# Reading a nanobody interface on the toxin ParE1/3/4

A valine on a helix of the bacterial toxin ParE1/3/4 lies at the heart of this binding site. Beside it runs a strand with backbone available for hydrogen bonds, and charged side chains dot the rim.

The target: MIDKYKITIPSVVKQDIEEIILYYQKDRNDYARQVYDRLVFRIQTLETFPEKGRIVPELQKNNIIGIREVVESYWRIIYRIENDSVIILAVIDGRRNLDDILIRKLKRKFA

The starting nanobody: QVQLQESGGGLVQSGGSLRLSCAASRNDAKIDYLGWYRQAPGNQRELVASINYLGLTRYVDSVKGRFTISRDIAENTVYLQMNSLNPEDTAVYYCKGLADYGDEWDFYWGKGTQVTVSS

Computed backbone of the complex, before any changes:
Amino acid sequence: MIDKYKITIPSVVKQDIEEIILYYQKDRNDYARQVYDRLVFRIQTLETFPEKGRIVPELQKNNIIGIREVVESYWRIIYRIENDSVIILAVIDGRRNLDDILIRKLKRKFA
Amino acid sequence: QVQLQESGGGLVQSGGSLRLSCAASRNDAKIDYLGWYRQAPGNQRELVASINYLGLTRYVDSVKGRFTISRDIAENTVYLQMNSLNPEDTAVYYCKGLADYGDEWDFYWGKGTQVTVSS
Repeated sequence: MIDKYKITIPSVVKQDIEEIILYYQKDRNDYARQVYDRLVFRIQTLETFPEKGRIVPELQKNNIIGIREVVESYWRIIYRIENDSVIILAVIDGRRNLDDILIRKLKRKFA
Repeated sequence: QVQLQESGGGLVQSGGSLRLSCAASRNDAKIDYLGWYRQAPGNQRELVASINYLGLTRYVDSVKGRFTISRDIAENTVYLQMNSLNPEDTAVYYCKGLADYGDEWDFYWGKGTQVTVSS
């Protein structure tokens, strides 16, 4: 039996996704909806075999281990596996210089 | 709290039809209905059909041509029309959604509805 993982998207990550969507809604509402669907679908796939995501190399350089990612287009979905759960930690634009941005997002209060 | 509720399951003879529906217990929550899954005894829960906001559908091969997923935006309800049922379709059927419940988004499963197809 393949275990299914519970996926949690904390409010700060909800904000990450909403900021992406609002950026496109101004001029490209249909595209914004496609982006939302793609991100949600990609996150949903982590319910099975979440080890499929690679370990985030720049976090290992900063002594933060066990953080994984999967990619949807140019967005990186950052997460960790905790027992039988997957906790989404950030959704970020992979085209930007990421070390400081990602570390700042990982320091956010997760309620 | 948001709850997803399936209905329309039951006992049907082989070759018959059923229509499942899934709705939220509250209409004040933002729910994105993602699709239908099923689980037979001893098996893993599997995707049956999904639908996106453009109405684009996806089906597992074993149900193509027999099942149709649809969404009624006005009633905020997702449906699964199941035709030409056979005993291998016997399972508990679950709908899945993504709900904005206060301080986070969570994926929510319905409680399930039993579909039993007799030979």

Residues are numbered sequentially along each chain, not by an antibody scheme. All structures and binding changes here are computed predictions, not laboratory observations.

That valine is target Val40, and binder Leu34, Leu98 and Phe107 start out against it. The binder's CDR3 loop follows the strand, while CDR2 meets the helix near target Asp37. Each candidate is built from, and compared with, the reference, meaning the best design so far. Substitutions are always in the binder.

## The contact faces of CDR3 and CDR2

How would you tag the Phe107Val candidate: better, worse or tie?

Prediction: worse. The binder's ring lies among target Ile7, Val40, Ile43 and Gln44, bridging strand and helix. With valine, no reliable binding arrangement emerges, probably because the short side chain cannot span that gap.

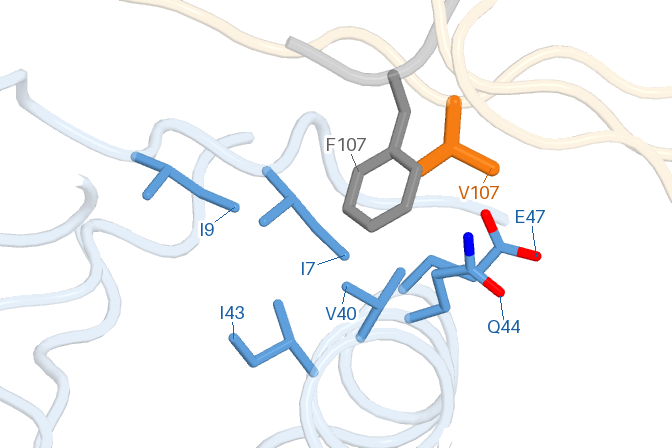
Phe107Val, with the old side chain gray, the new one orange, and target residues including Ile7, Val40 and Gln44 blue. Dashes in these pictures mark polar contacts in a single prediction; the text follows the consensus of the predictions, so the two can differ.

If a candidate with Tyr53Trp, Gly102Glu and Asp106Glu were modelled, would it lose its grip on the target?

Prediction: no, its grip stays about the same, and the reference stands. Binder Trp53 keeps target Arg33 and gains Tyr36, but gives up Asp37 and a hydrogen bond to the Gln34 backbone. Binder Glu102 loses glycine's backbone bond to target Lys14, while Glu106 preserves the salt bridge to target Lys6. Gains and losses may cancel.

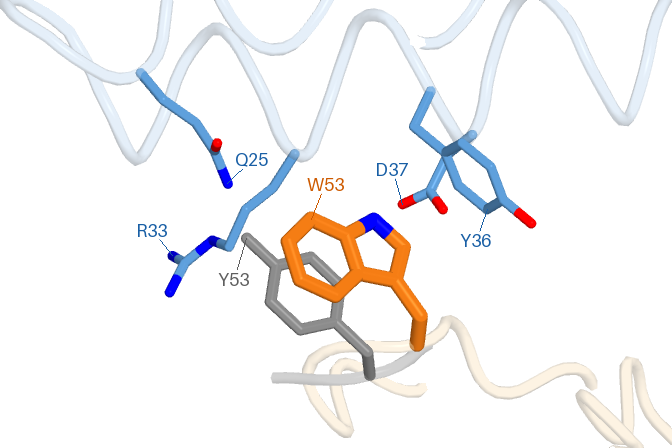
Tyr53Trp near target Arg33, Tyr36 and Asp37, with the old binder laid onto the new pose.

Could you tell me whether Leu98Gly improves the predicted affinity?

Prediction: no, affinity drops. Binder Leu98, in CDR3, rests against target Val40. Glycine has no side chain to cover that nonpolar surface, which may be why the candidate cannot be placed with confidence.

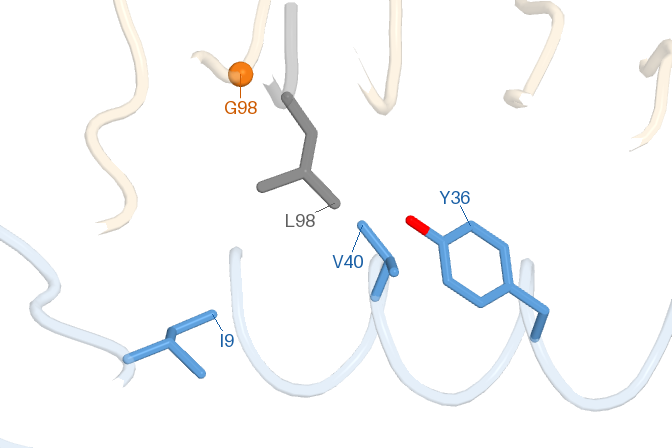
Leu98Gly beside target Ile9, Tyr36 and Val40.

Better, worse or tie: which fits Tyr53Arg, Asp103Pro and Phe107Tyr together?

Prediction: worse. The original residues meet the target at Arg33 and Asp37, the Ser11 backbone, and the Val40 patch, respectively. The candidate has no dependable pose, and the blame cannot be divided among its substitutions.

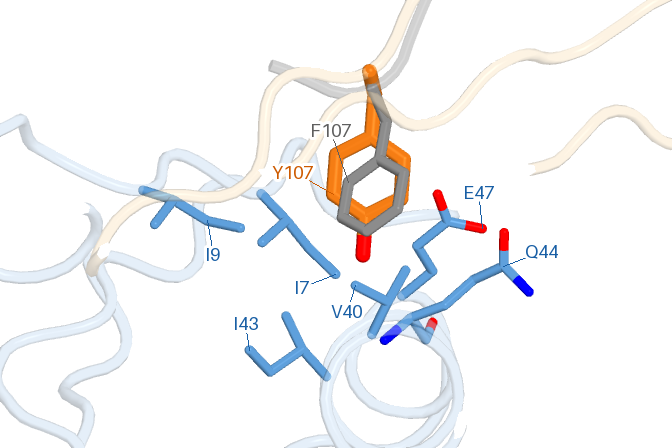
Phe107Tyr laid onto the reference pose, near target Ile7, Val40 and Gln44.

Would Tyr53Phe loosen the modelled grip?

Prediction: yes, it loosens. This CDR2 residue loses only its hydroxyl, yet the pose becomes uncertain. Tyrosine's hydrogen bond to target Gln34 is a tempting explanation, but the Trp53 candidate ties without it, so that bond alone does not settle the matter.

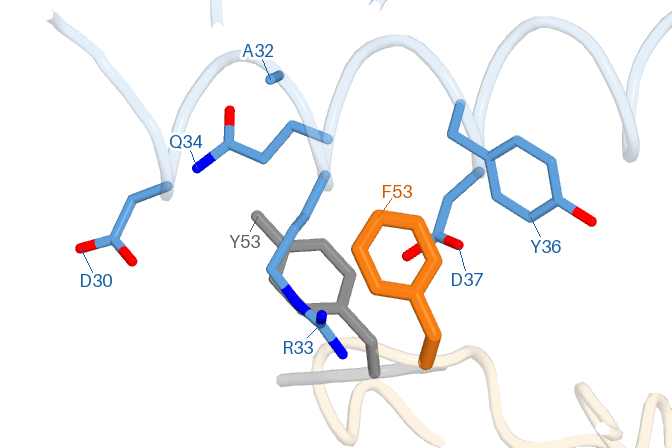
Tyr53Phe laid onto the reference pose, near target Arg33, Gln34 and Asp37.

Does Leu54Ile, next door in CDR2, improve the computed affinity?

Prediction: no, affinity falls. The leucine only grazes target Gln34, yet its isomer yields no convincing complex. The contacts do not explain this.

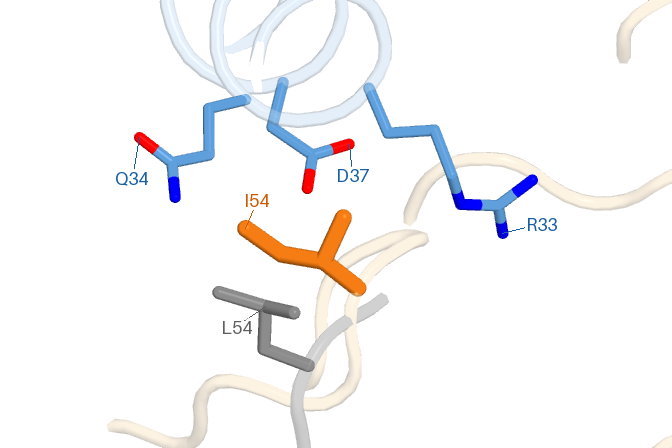
Leu54Ile laid onto the reference pose, beside target Arg33, Gln34 and Asp37.

## Around the CDR3 turn

Which tag would you give Asp103Gly: better, worse or tie?

Prediction: better, by a wide margin, and this becomes the reference. The aspartate makes a backbone hydrogen bond with target Ser11, which glycine merely brushes. The gains lie elsewhere: binder Tyr33 takes over from Leu34 against target Val40, and binder Asn52 engages target Tyr36 and the Arg33 backbone. Glycine's flexibility may let the whole nanobody settle differently.

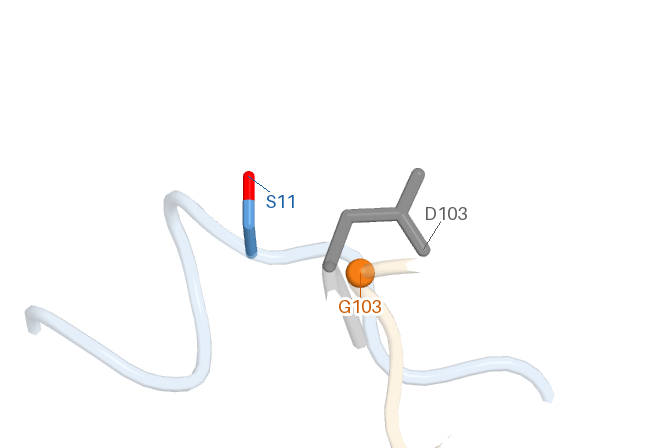
Asp103Gly beside target Ser11.

If Leu54Gly, Leu98Val and Gly103Leu were combined, would the predicted grip weaken?

Prediction: yes, greatly. In the reference, binder Leu54 now lies against target Arg33 and Tyr36, Leu98 covers target Val40, and Gly103 skims target Ser11. The candidate finds no trustworthy pose. Trimmed packing and a stiffer turn could both contribute, but neither is tested alone here.

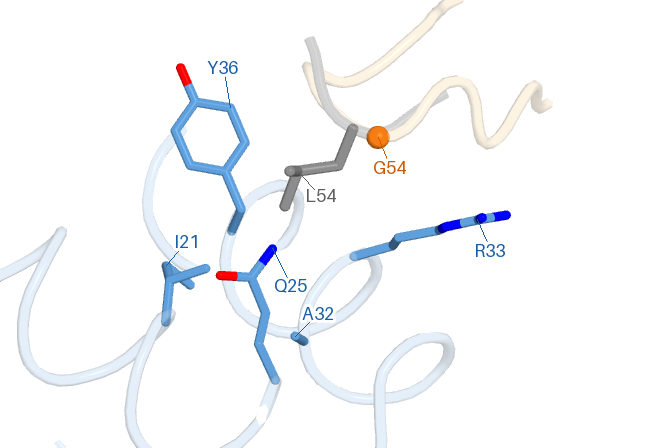
Leu54Gly laid onto the reference pose, near target Ile21, Arg33 and Tyr36.

## From the target helix to its strand

Can you say whether Tyr33Trp, in CDR1, raises the expected affinity?

Prediction: yes, affinity improves, and the substitution is carried forward. Tyrosine touches target Val40, whereas the broader tryptophan also reaches Phe41 and Gln44. Binder Leu47 and Arg58 close in on target Phe41 too, so burying that aromatic ring plausibly drives the gain.

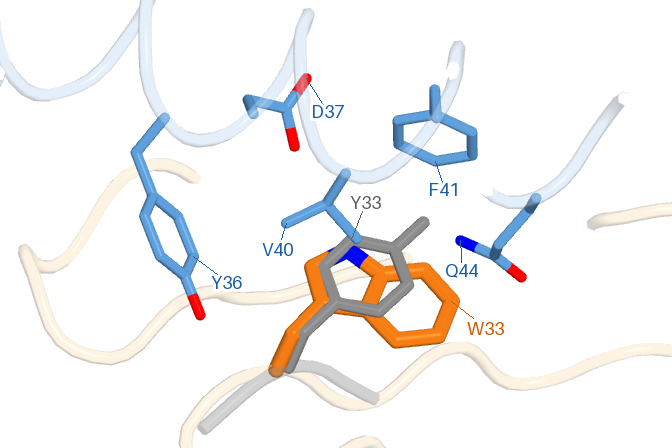
Tyr33Trp with target Val40, Phe41 and Gln44.

How would you tag Leu56Asn, Trp105Glu and Asp106His together: better, worse or tie?

Prediction: better, and all three enter the reference. In CDR2, Asn56 gives up leucine's contact with target Gln34 but hydrogen-bonds to target Asp37, as binder Asn52 now does. In CDR3, Glu105 sheds much of tryptophan's packing yet keeps the backbone bond to target Ile9. Binder Asp106 has only glancing contacts by this stage, whereas histidine lies against target Lys6 and Thr8 and bonds to the Ile7 backbone. The new polar contacts may outweigh the lost packing, though the credit belongs to the set.

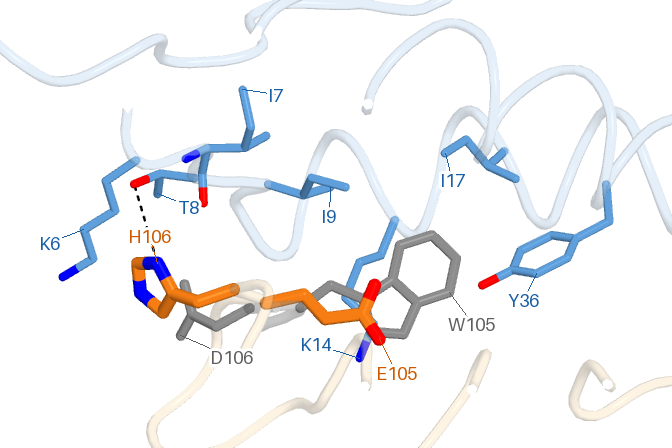
Trp105Glu and Asp106His along target Lys6, Ile7, Thr8, Ile9 and Lys14.

## CDR2 along the helix

Would Arg58Phe cost the binder any of its modelled grip?

Prediction: no, the grip is about the same, and Arg58 stays. The arginine leans on target Phe41. You might expect two aromatic rings to pair up, but the new phenylalanine makes no consistent target contact, suggesting that this position contributes little.

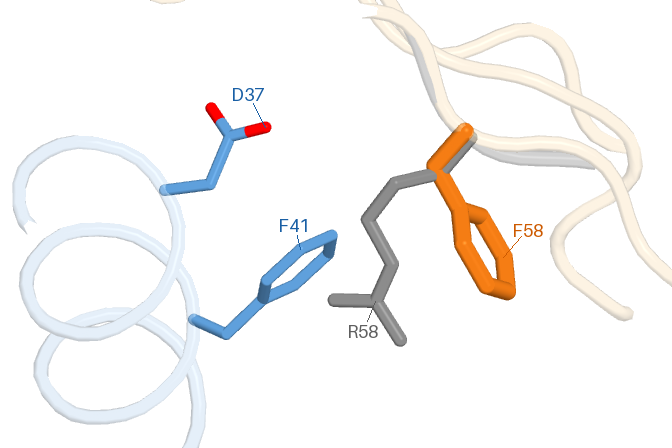
Arg58Phe near target Asp37 and Phe41.

Could you tell me whether Asn56Phe improves the computed affinity?

Prediction: no, affinity is roughly steady, and Asn56 stays. The ring covers target Arg33, Gln34 and Asp37, but binder positions 52 and 56 both lose their hydrogen bonds to that aspartate. Packing seems to offset the lost polar contacts.

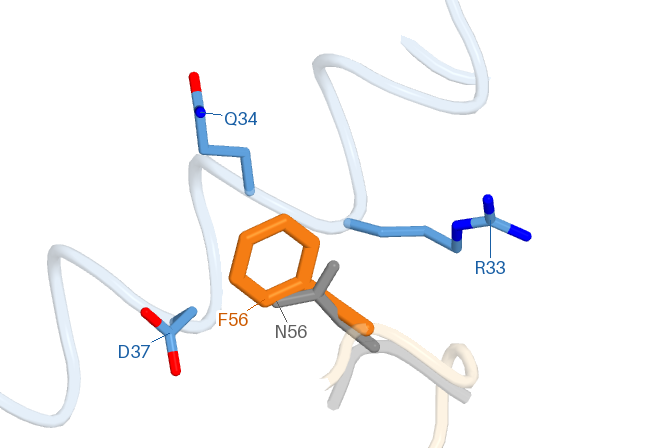
Asn56Phe against target Arg33, Gln34 and Asp37.

## The flanks of CDR3 and their neighbours

Better, worse or tie for Asn56Tyr, Asp100Trp and Phe107Leu?

Prediction: worse, by a long way. The substitutions replace a hydrogen-bond partner of target Asp37, a salt-bridge partner of Lys14, and the ring between Ile7 and Val40. No credible pose results. Losing the ring is a reasonable suspect, given Phe107Val, but this candidate cannot isolate it.

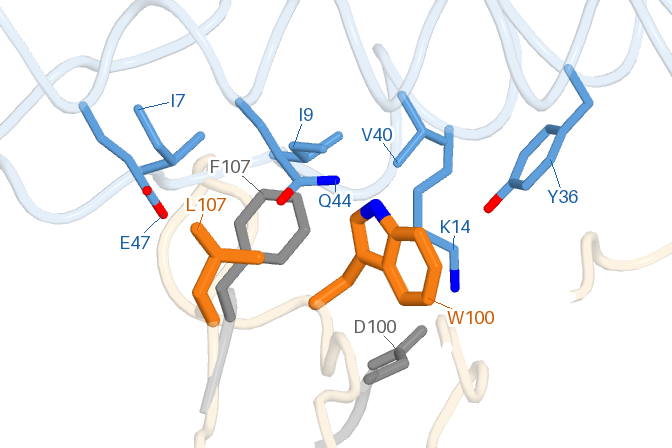
Asp100Trp and Phe107Leu laid onto the reference pose, near target Ile7, Lys14 and Val40.

If Ser50Ala, Asn52Asp and Phe107Tyr were made together, would the predicted grip slip?

Prediction: yes, badly. The nanobody adopts a different pose, with its Asp52 at target Asn97 and Leu98, its Ala50 grazing that same leucine, and its Tyr107 just reaching target Arg95. In the reference, binder Asn52 bonds to target Asp37, so an aspartate there would face a like charge. That repulsion may be part of the cause.

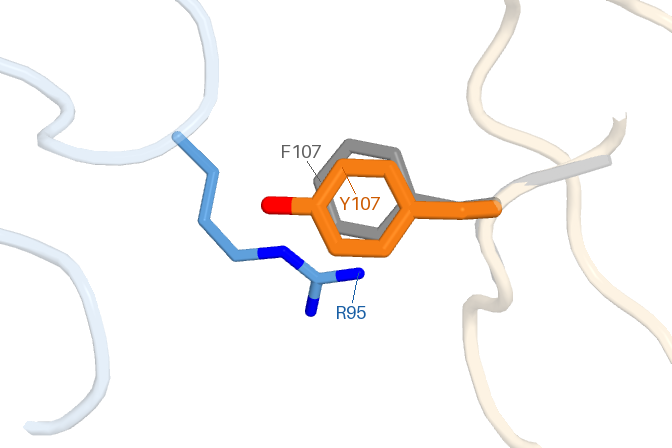
Phe107Tyr near target Arg95, with the old binder laid onto the new pose.

Does Phe107Tyr by itself improve the expected affinity?

Prediction: no, affinity drops sharply. Phenylalanine nestles among target Ile7, Val40 and Gln44, and adding a hydroxyl leaves the binder without a reliable placement. The pocket probably lacks the room or a suitable partner for a buried polar group.

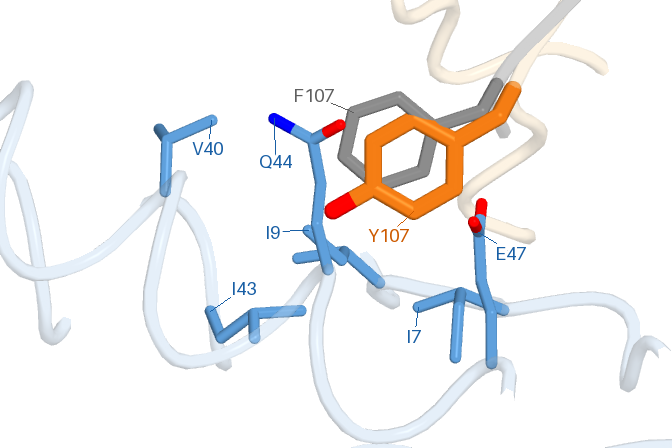
Phe107Tyr laid onto the reference pose, among target Ile7, Val40, Ile43 and Gln44.

Which tag suits Asp100Asn: better, worse or tie?

Prediction: tie, so Asp100 stays. Its salt bridge with target Lys14 fades to a light touch, and binder Leu54 loses a backbone bond to target Arg33. The charge pair appears dispensable, as is common where water competes for both partners.

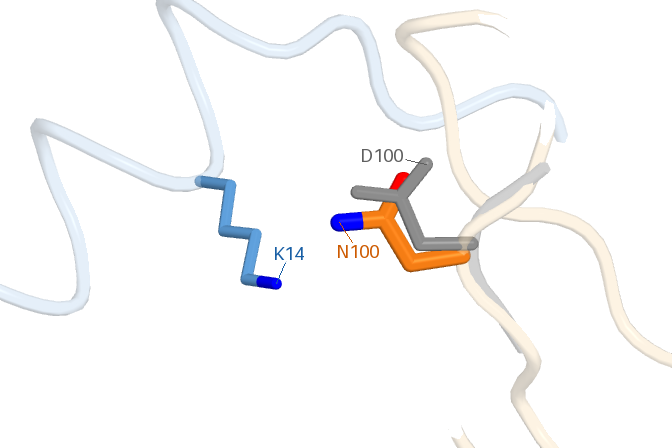
Asp100Asn beside target Lys14.

## The interface as a whole

The best design overall carries Tyr33Trp, Leu56Asn, Asp103Gly, Trp105Glu and Asp106His. It is predicted to bind far better than the starting nanobody, and its interface is modelled with confidence.

Its sequence: QVQLQESGGGLVQSGGSLRLSCAASRNDAKIDWLGWYRQAPGNQRELVASINYLGNTRYVDSVKGRFTISRDIAENTVYLQMNSLNPEDTAVYYCKGLADYGGEEHFYWGKGTQVTVSS

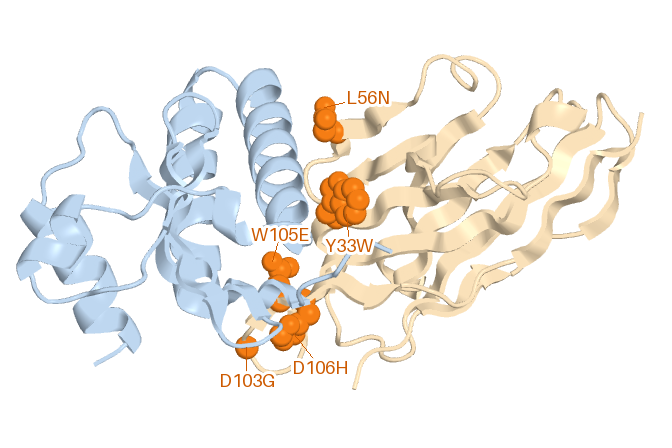
The whole final complex, with the target pale blue, the binder pale orange, and side chains that differ from the start as orange spheres.

What, then, does this target want? The predictions favor a nonpolar core around target Val40. Binder Phe107 bridges to the strand, Leu98 supplies aliphatic bulk, and the broad ring of Trp33 extends the cover to target Phe41.

Along the strand, they favor a flexible glycine at binder position 103 and backbone pairing with target Ile9 and Ser11, the latter bond being present again in the final design. Binder Glu105, His106 and Asn56 are favored as a group. On the helix, binder Tyr53 and Leu54 cover target Tyr36, while the neutral amides of binder Asn52 and Asn56 suit target Asp37. Binder positions 56, 58 and 100 show some tolerance.

The predictions argue against shrinking Phe107 or giving it a hydroxyl, stripping Leu98, and, at least in the starting design, the seemingly mild Tyr53Phe and Leu54Ile. More tentatively, they discourage a negative charge facing target Asp37.